Client: The target is a bacterial HicB family protein: MKFNVTLDRDEDGAWIVECPSIPGCVSQGQTKEEALENIKDAIAACLQVRAERGLPLTIETHQVEVVA

The starting nanobody, numbered sequentially rather than by an antibody scheme, is: QVQLVESGGGSVQAGGSLRLSCAASGSTISDYALAWFRQAPGKGREGVAVIFGRTEYADAVKGRFTISQDNAKNTLYLQMNSLKPEDTAMYYCAASDKYFYGGGIGPTHLINYWGQGTQVTVSS

This is the structural model for those sequences.
């Protein structure tokens, strides 16, 4: 399975990665590569918990076009 | 709004054991990632253990500490074995709606709720 993730830097310079299709799914790392590797573990854990609780594994996400 | 109250702290000699409890009210703890943090005098708060489906531990406590939860009692636990003087700290229960695995036990600014803390003192 593939998941879109967002990357940003926090105020301390750490990379924060979130998976928007899975509520609350977050990881961190000192480099982009580390943070992207770590989000895989976070995604796997969140999916397992959601499955155990009988929840939908993900929420809907959509792309929209905006004229900028 | 979750209220968290720690108990079970105290003084113990090195090599001893303690079990910390964190009673939650106002919401069901199973809806949160739950963690223990600690703060030694003159230091910042550091993560000790986290549980949400899986567990993760700080390297300094791996193999000695065990985090667990009892959803029926709405309570989080930390079993601390083989205690060392460097484990001396104020221990805090924490809850977050962010489920942060990998890269350590998440930054403190992502924590939604903190307990008041319980003191653990380990003497030589």
């Amino acid at each position: 399975m593939k998941f879109n993730v967002t990357l940003d830097r926090d105020e301390d310079g750490a990379w924060i990665v979130e998976c928007p299709s899975i509520p609350g799914c977050v990881s961190q790392g000192q480099t982009k590569e580390e943070a992207l590797e770590n989000i895989k573990d976070a995604i796997a854990a969140c999916l397992q918990v959601r499955a155990e609780r009988g929840l939908p594994l993900t929420i809907e996400t959509h792309q929209v076009e905006v004229v900028a | 709004q979750v209220q968290l109250v720690e108990s079970g702290g105290g003084s113990v000699q090195a090599g001893g054991s303690l079990r910390l409890s964190c009673a939650a009210s106002g919401s069901t703890i199973s809806d949160y990632a739950l963690a223990w943090f600690r703060q030694a005098p003159g230091k910042g708060r550091e993560g000790v253990a986290v549980i949400f489906g899986r567990t993760e531990y700080a390297d300094a406590v791996k193999g000695r500490f065990t985090i667990s939860q009892d959803n029926a009692k709405n309570t989080l636990y930390l079993q601390m074995n083989s205690l060392k003087p460097e484990d001396t700290a104020m221990y805090y229960c924490a809850a977050s709606d962010k489920y942060f695995y990998g890269g350590g036990i998440g930054p403190t600014h992502l924590i939604n709720y903190w307990g008041q803390g319980t003191q653990v003192t380990v003497s030589s």

Consultant: All structures and binding outcomes here are computed predictions, not laboratory measurements.

Client: What happens when the binder's CDR3 takes tyrosine 101 to leucine and leucine 110 to phenylalanine?

Consultant: The modelled interface improves, making this candidate the parent for further mutations. The starting nanobody has no reliable placement. Now Leu101 rests on target Ala42 and hydrogen-bonds through its backbone to target Ser27, while Phe110 meets target Ile16. Either hydrophobic fit could be responsible.

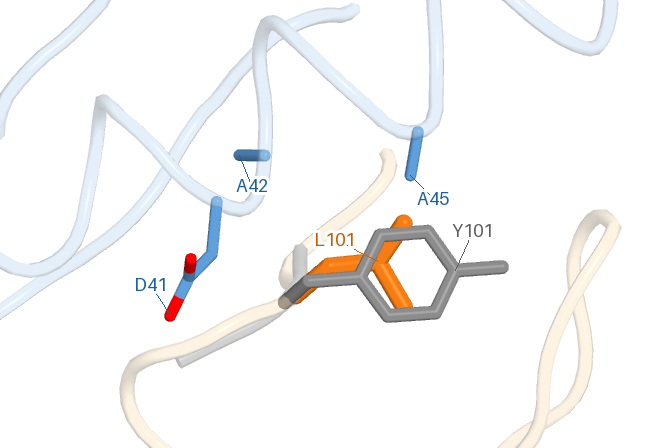
Tyrosine 101 to leucine, with the old side chain gray, the new one orange, and target Asp41, Ala42 and Ala45 blue. In every panel, a dashed line is a polar contact in that particular model; the text counts only contacts that most of the models share.

Client: And phenylalanine 100 to tyrosine, next door?

Consultant: Predicted affinity is lower, so the parent stays. Phe100 lies along the target strand at Val26, Ser27 and Gln28; with tyrosine, the binder's position becomes uncertain. The added hydroxyl may be hard to accommodate there.

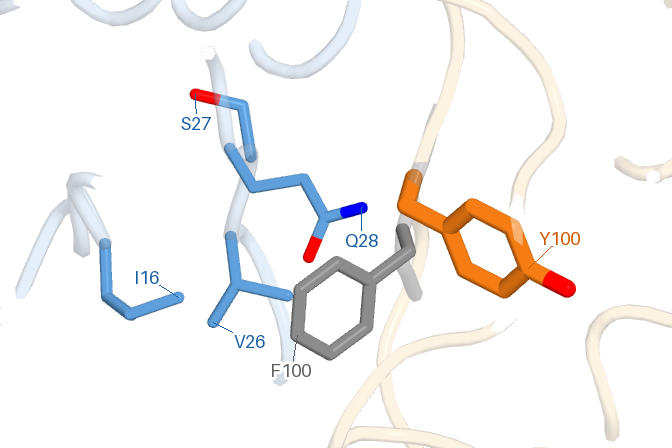
Phenylalanine 100 to tyrosine, with target Val26, Ser27 and Gln28.

Client: What about histidine 109 to arginine, also in CDR3?

Consultant: It is expected to help and is kept. His109 merely touches target Asp10, whereas arginine, longer and reliably positive, forms a salt bridge with it. That pairing probably explains the gain.

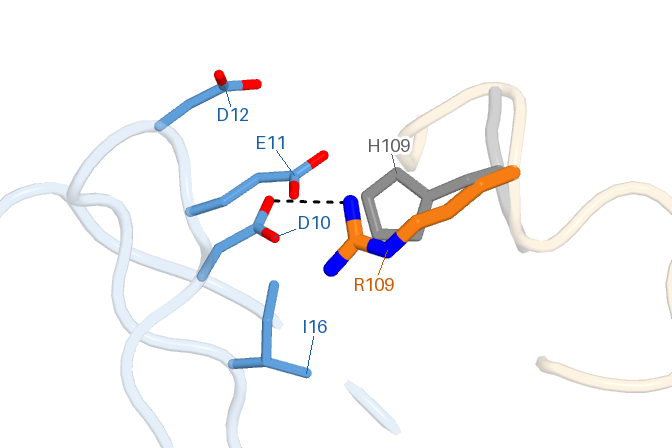
Histidine 109 to arginine, near target Asp10 and Ile16.

Client: Serine 30 to phenylalanine in CDR1, with lysine 98 to threonine in CDR3?

Consultant: This candidate is far less likely to bind, by the model. Phe30 keeps the backbone hydrogen bond to target Arg53 and adds packing there. Thr98 still touches target Val26 but, short and neutral, loses the salt bridge to target Glu18. Binder Gly104 and Ile105 also lose backbone bonds to target Gln28. These losses plausibly outweigh the packing.

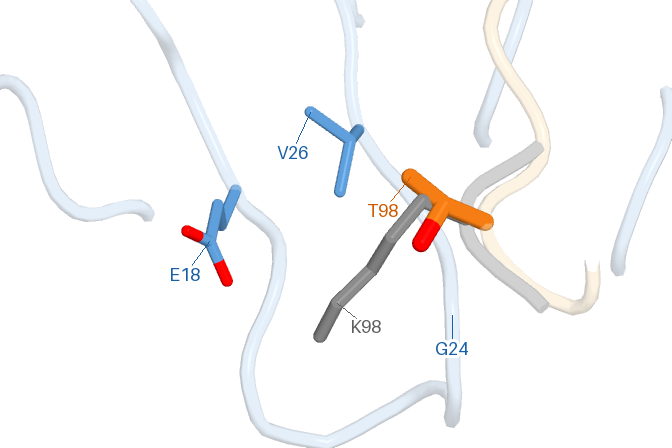
Lysine 98 to threonine, beside target Glu18 and Val26.

Client: Suppose we combine alanine 33 to threonine, lysine 98 to arginine, tyrosine 99 to histidine and proline 107 to serine?

Consultant: Predicted affinity is higher, and this becomes the parent. His99 retains tyrosine's backbone pairing with target Gly24 and adds one with target Val26. Arg98 preserves the Glu18 bridge. As before, position 33 in CDR1 makes no lasting contact and 107 only grazes target Gln28. Binder Gly53 and Arg54 gain contacts with the target helix, while Phe100 loses packing. No single mutation can be credited.

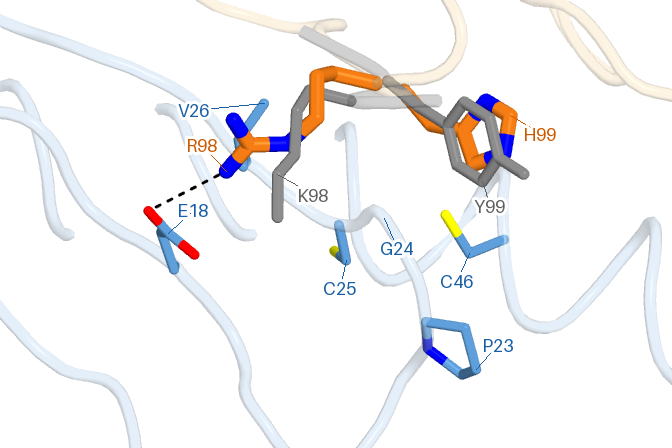
Tyrosine 99 to histidine and lysine 98 to arginine, with target Glu18, Gly24 and Val26.

Client: How about arginine 98 to proline and arginine 109 to aspartate?

Consultant: They are predicted to destabilize the complex severely. The arginines bridge to target Glu18 and Asp10, and this candidate has no dependable placement. Aspartate probably repels Asp10, and proline may distort the loop.

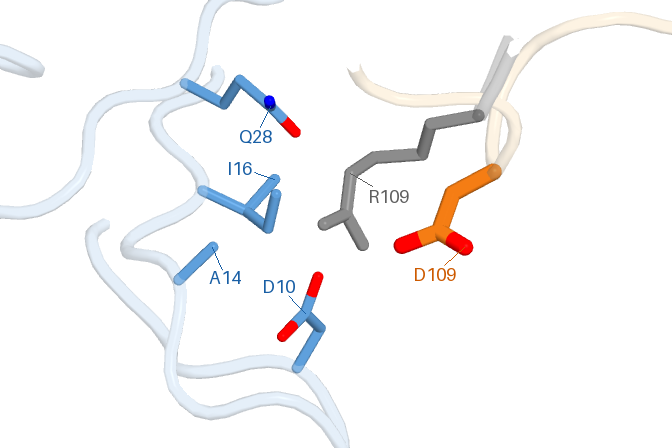
Arginine 109 to aspartate, near target Asp10, Ile16 and Gln28.

Client: Glycine 53 to histidine in CDR2, plus phenylalanine 100 to methionine?

Consultant: The modelled interface deteriorates sharply. His53 packs and hydrogen-bonds with target Gln48, replacing glycine's backbone bond, and Met100 touches more of the target strand than phenylalanine does. Binder Arg54 and Arg109 each trade one contact for another. The contacts don't explain so large a drop.

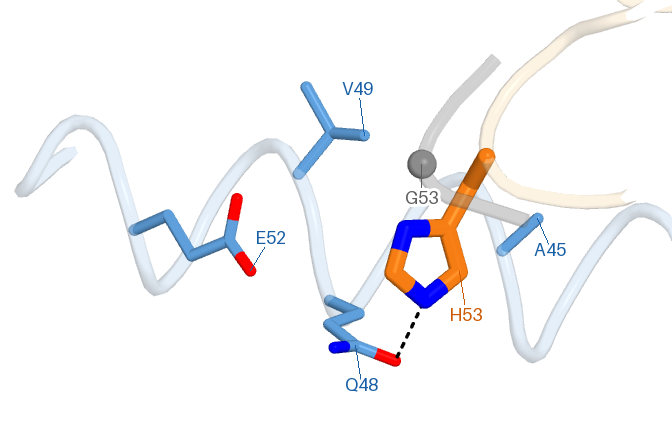
Glycine 53 to histidine, beside target Gln48 and Val49.

Client: What of aspartate 31 to tryptophan, glycine 53 to phenylalanine, histidine 99 to leucine and glycine 102 to glutamine?

Consultant: Predicted affinity is much lower, with no trustworthy arrangement. In the parent, Asp31 bridges to target Arg53, Gly53 and His99 make backbone bonds, and Gly102 skims target Ser27, Asn38 and Asp41. Lost charge or crowding at the former glycines could contribute.

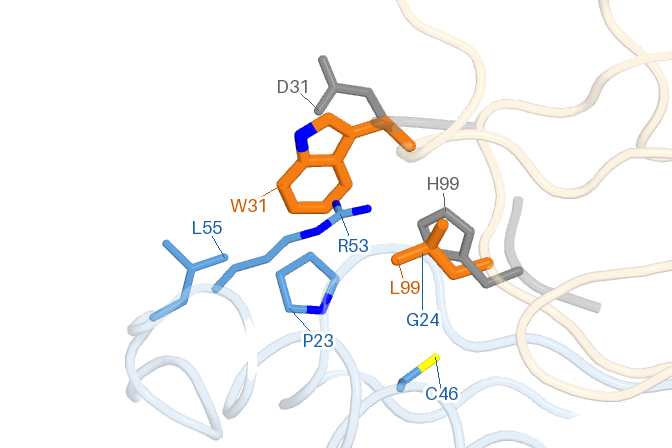
Histidine 99 to leucine and aspartate 31 to tryptophan, with target Gly24, Cys46 and Arg53.

Client: Leucine 101 to tyrosine, serine 107 to proline, arginine 109 to glycine and phenylalanine 110 to leucine?

Consultant: Together they are expected to hurt badly. Tyr101 and Pro107 add packing, but Gly109 gives up arginine's contacts with target Asp10, Ile16 and Gln28. Leu110 only brushes target Val26, where phenylalanine lies against the strand. The losses at 109 and 110 seem to dominate.

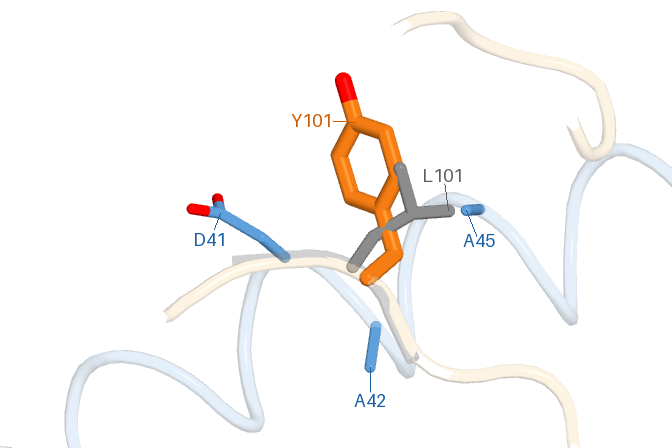
Leucine 101 to tyrosine, near target Asp41, Ala42 and Ala45.

Client: And phenylalanine 100 to leucine with leucine 101 to asparagine?

Consultant: By the model, binding is far less likely. Leu100 gains strand packing and Asn101 keeps the backbone bond to target Ser27, but binder Gly103 loses its bonds to target Ser27 and Gln28. Polar asparagine may suit the nearby helix alanines poorly.

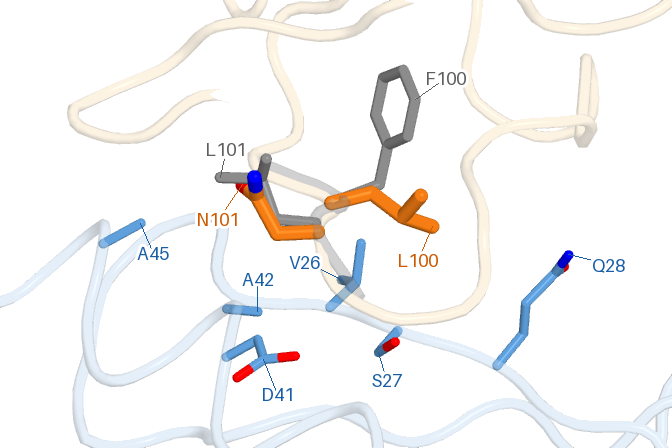
Leucine 101 to asparagine and phenylalanine 100 to leucine, with target Val26, Ser27 and Ala42.

Client: What do arginine 109 to tyrosine and phenylalanine 110 to tyrosine do?

Consultant: They lower predicted affinity. Tyr109 still meets target Ile16 but loses the Asp10 bridge and Gln28 hydrogen bond. Tyr110 gains a bond to the backbone of target Ser27, apparently too little compensation.

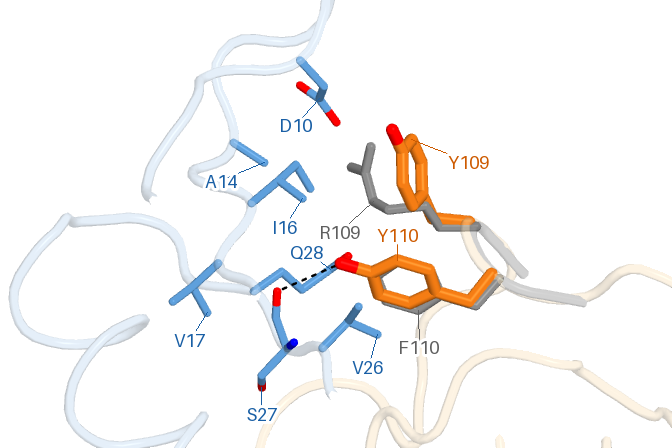
Phenylalanine 110 to tyrosine and arginine 109 to tyrosine, near target Asp10, Ile16 and Ser27.

Client: Glycine 53 to glutamate and glycine 104 to aspartate?

Consultant: The modelled interface deteriorates. Glu53 adds packing along the target helix but brings negative charge near target Glu52. Asp104, like glycine, hardly reaches target Gln28, and neighbouring binder Gly103 loses its backbone bonds. Repulsion or a disturbed loop could be the cause.

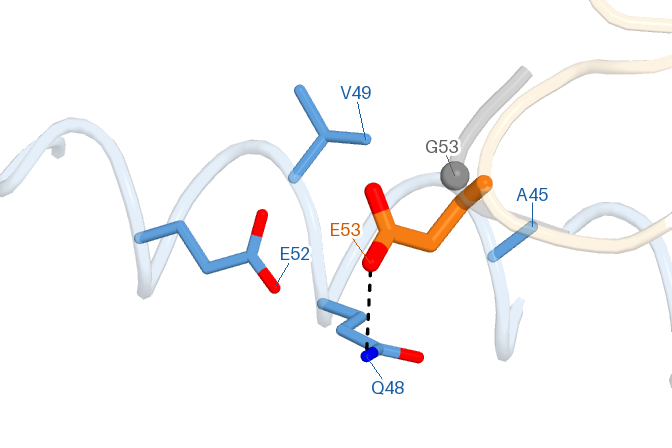
Glycine 53 to glutamate, beside target Gln48, Val49 and Glu52.

Client: How do phenylalanine 52 to serine, glycine 53 to alanine, arginine 98 to lysine and leucine 101 to valine fare?

Consultant: They are predicted to destabilize the complex greatly, leaving its geometry uncertain. The parent's Phe52 covers target Cys46 and Val49, a hydrophobic patch that serine probably cannot fill. The other mutations may contribute too.

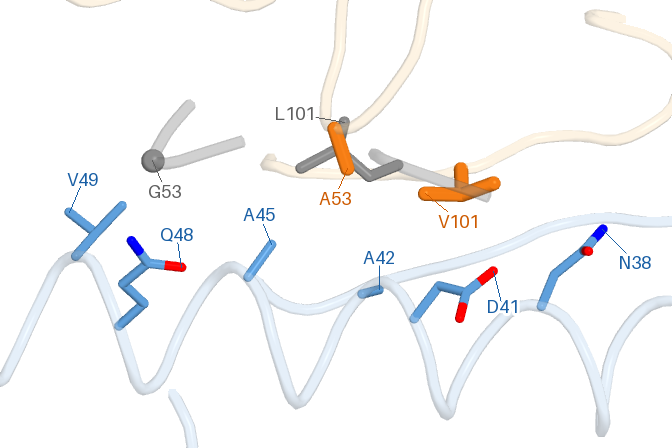
Leucine 101 to valine and glycine 53 to alanine, with target Ala42, Ala45 and Gln48.

Client: Arginine 98 to lysine, leucine 101 to tyrosine, arginine 109 to histidine and phenylalanine 110 to leucine?

Consultant: Predicted affinity falls far below the parent's. All four restore starting residues, and again no convincing placement emerges. Giving up Arg109's salt bridge and Phe110's strand packing is a plausible reason.

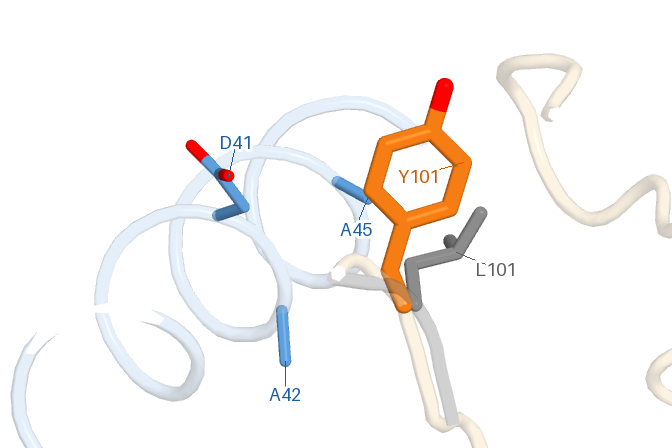
Leucine 101 to tyrosine, beside target Asp41, Ala42 and Ala45.

Client: What about arginine 98 to lysine with histidine 99 to tryptophan?

Consultant: That pair is expected to hurt considerably. Lys98 misses target Glu18 here, although lysine reaches it in earlier candidates. Trp99 keeps the backbone pairing but loses packing against target Gly24, and binder Gly103 loses its bond to target Ser27. The larger ring may displace the loop.

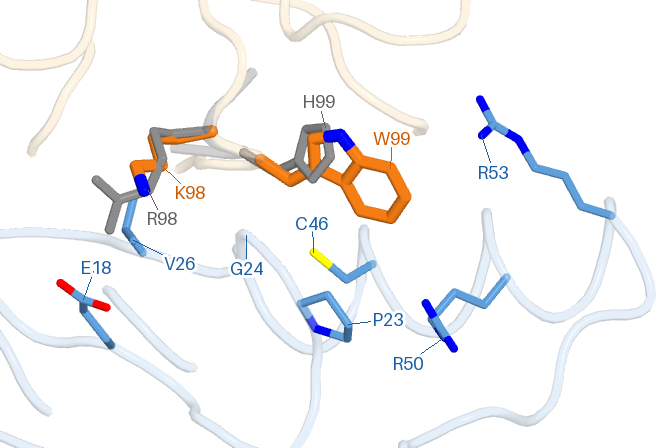
Histidine 99 to tryptophan and arginine 98 to lysine, with target Glu18, Gly24 and Cys46.

Client: And glutamate 56 to alanine in CDR2, with asparagine 112 to aspartate in CDR3?

Consultant: The modelled interface improves greatly, and both are kept. Ala56 removes a negative charge near target Asp41; neither new residue makes a lasting contact. Binder Phe100, Leu101 and Phe110 gain packing on target Val26, Ala45 and Ile16 respectively, while the salt bridges from binder Asp31 and Arg98 and the backbone bond from Leu101 disappear. Relief of repulsion is a reasonable inference, though neither mutation is tested alone.

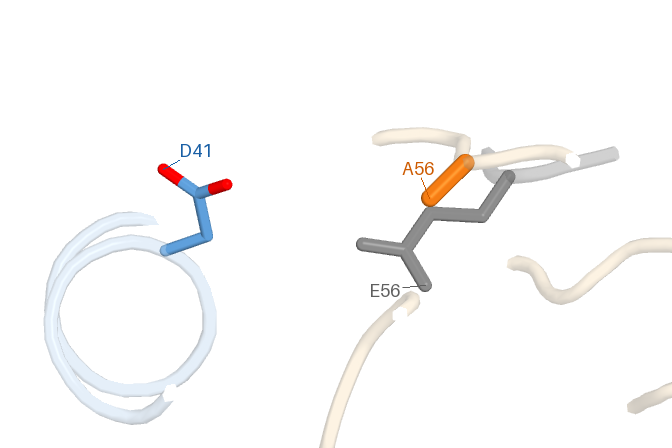
Glutamate 56 to alanine, near target Asp41.

Client: Which candidate is best overall?

Consultant: That one, with a confidently modelled interface and far higher predicted affinity than the start. It carries Thr33, Ala56, Arg98, His99, Leu101, Ser107, Arg109, Phe110 and Asp112: QVQLVESGGGSVQAGGSLRLSCAASGSTISDYTLAWFRQAPGKGREGVAVIFGRTAYADAVKGRFTISQDNAKNTLYLQMNSLKPEDTAMYYCAASDRHFLGGGIGSTRFIDYWGQGTQVTVSS

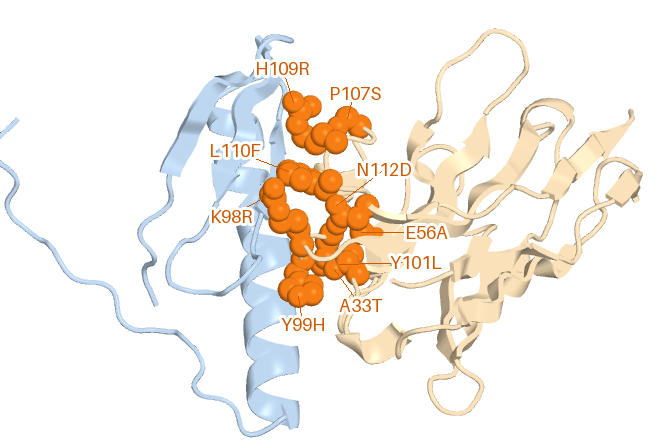
The whole final complex, target pale blue and binder pale orange, with side chains that differ from the start as orange spheres.

Client: So what does this target want from a binder?

Consultant: The predictions favor a CDR3 that follows the target strand, with backbone bonds from His99 to target Gly24 and Val26, and from Gly103 to target Gln28. Single mutations support arginine at 109, facing target Asp10, and phenylalanine over tyrosine at 100.

Evidence elsewhere comes from combined mutations. It favors Phe110 against target Ile16 and the strand, Arg98 on target Val26, and hydrophobic Leu101 and Phe52 against the helix, where binder Gly53 and Arg54 hydrogen-bond to target Gln48. The predictions argue against acidic side chains facing target Asp10, Asp41 or Glu52, and against extra bulk at binder positions 53 and 99. Added packing is a poor trade when CDR3 loses its glycine backbone bonds or its bridge to Asp10.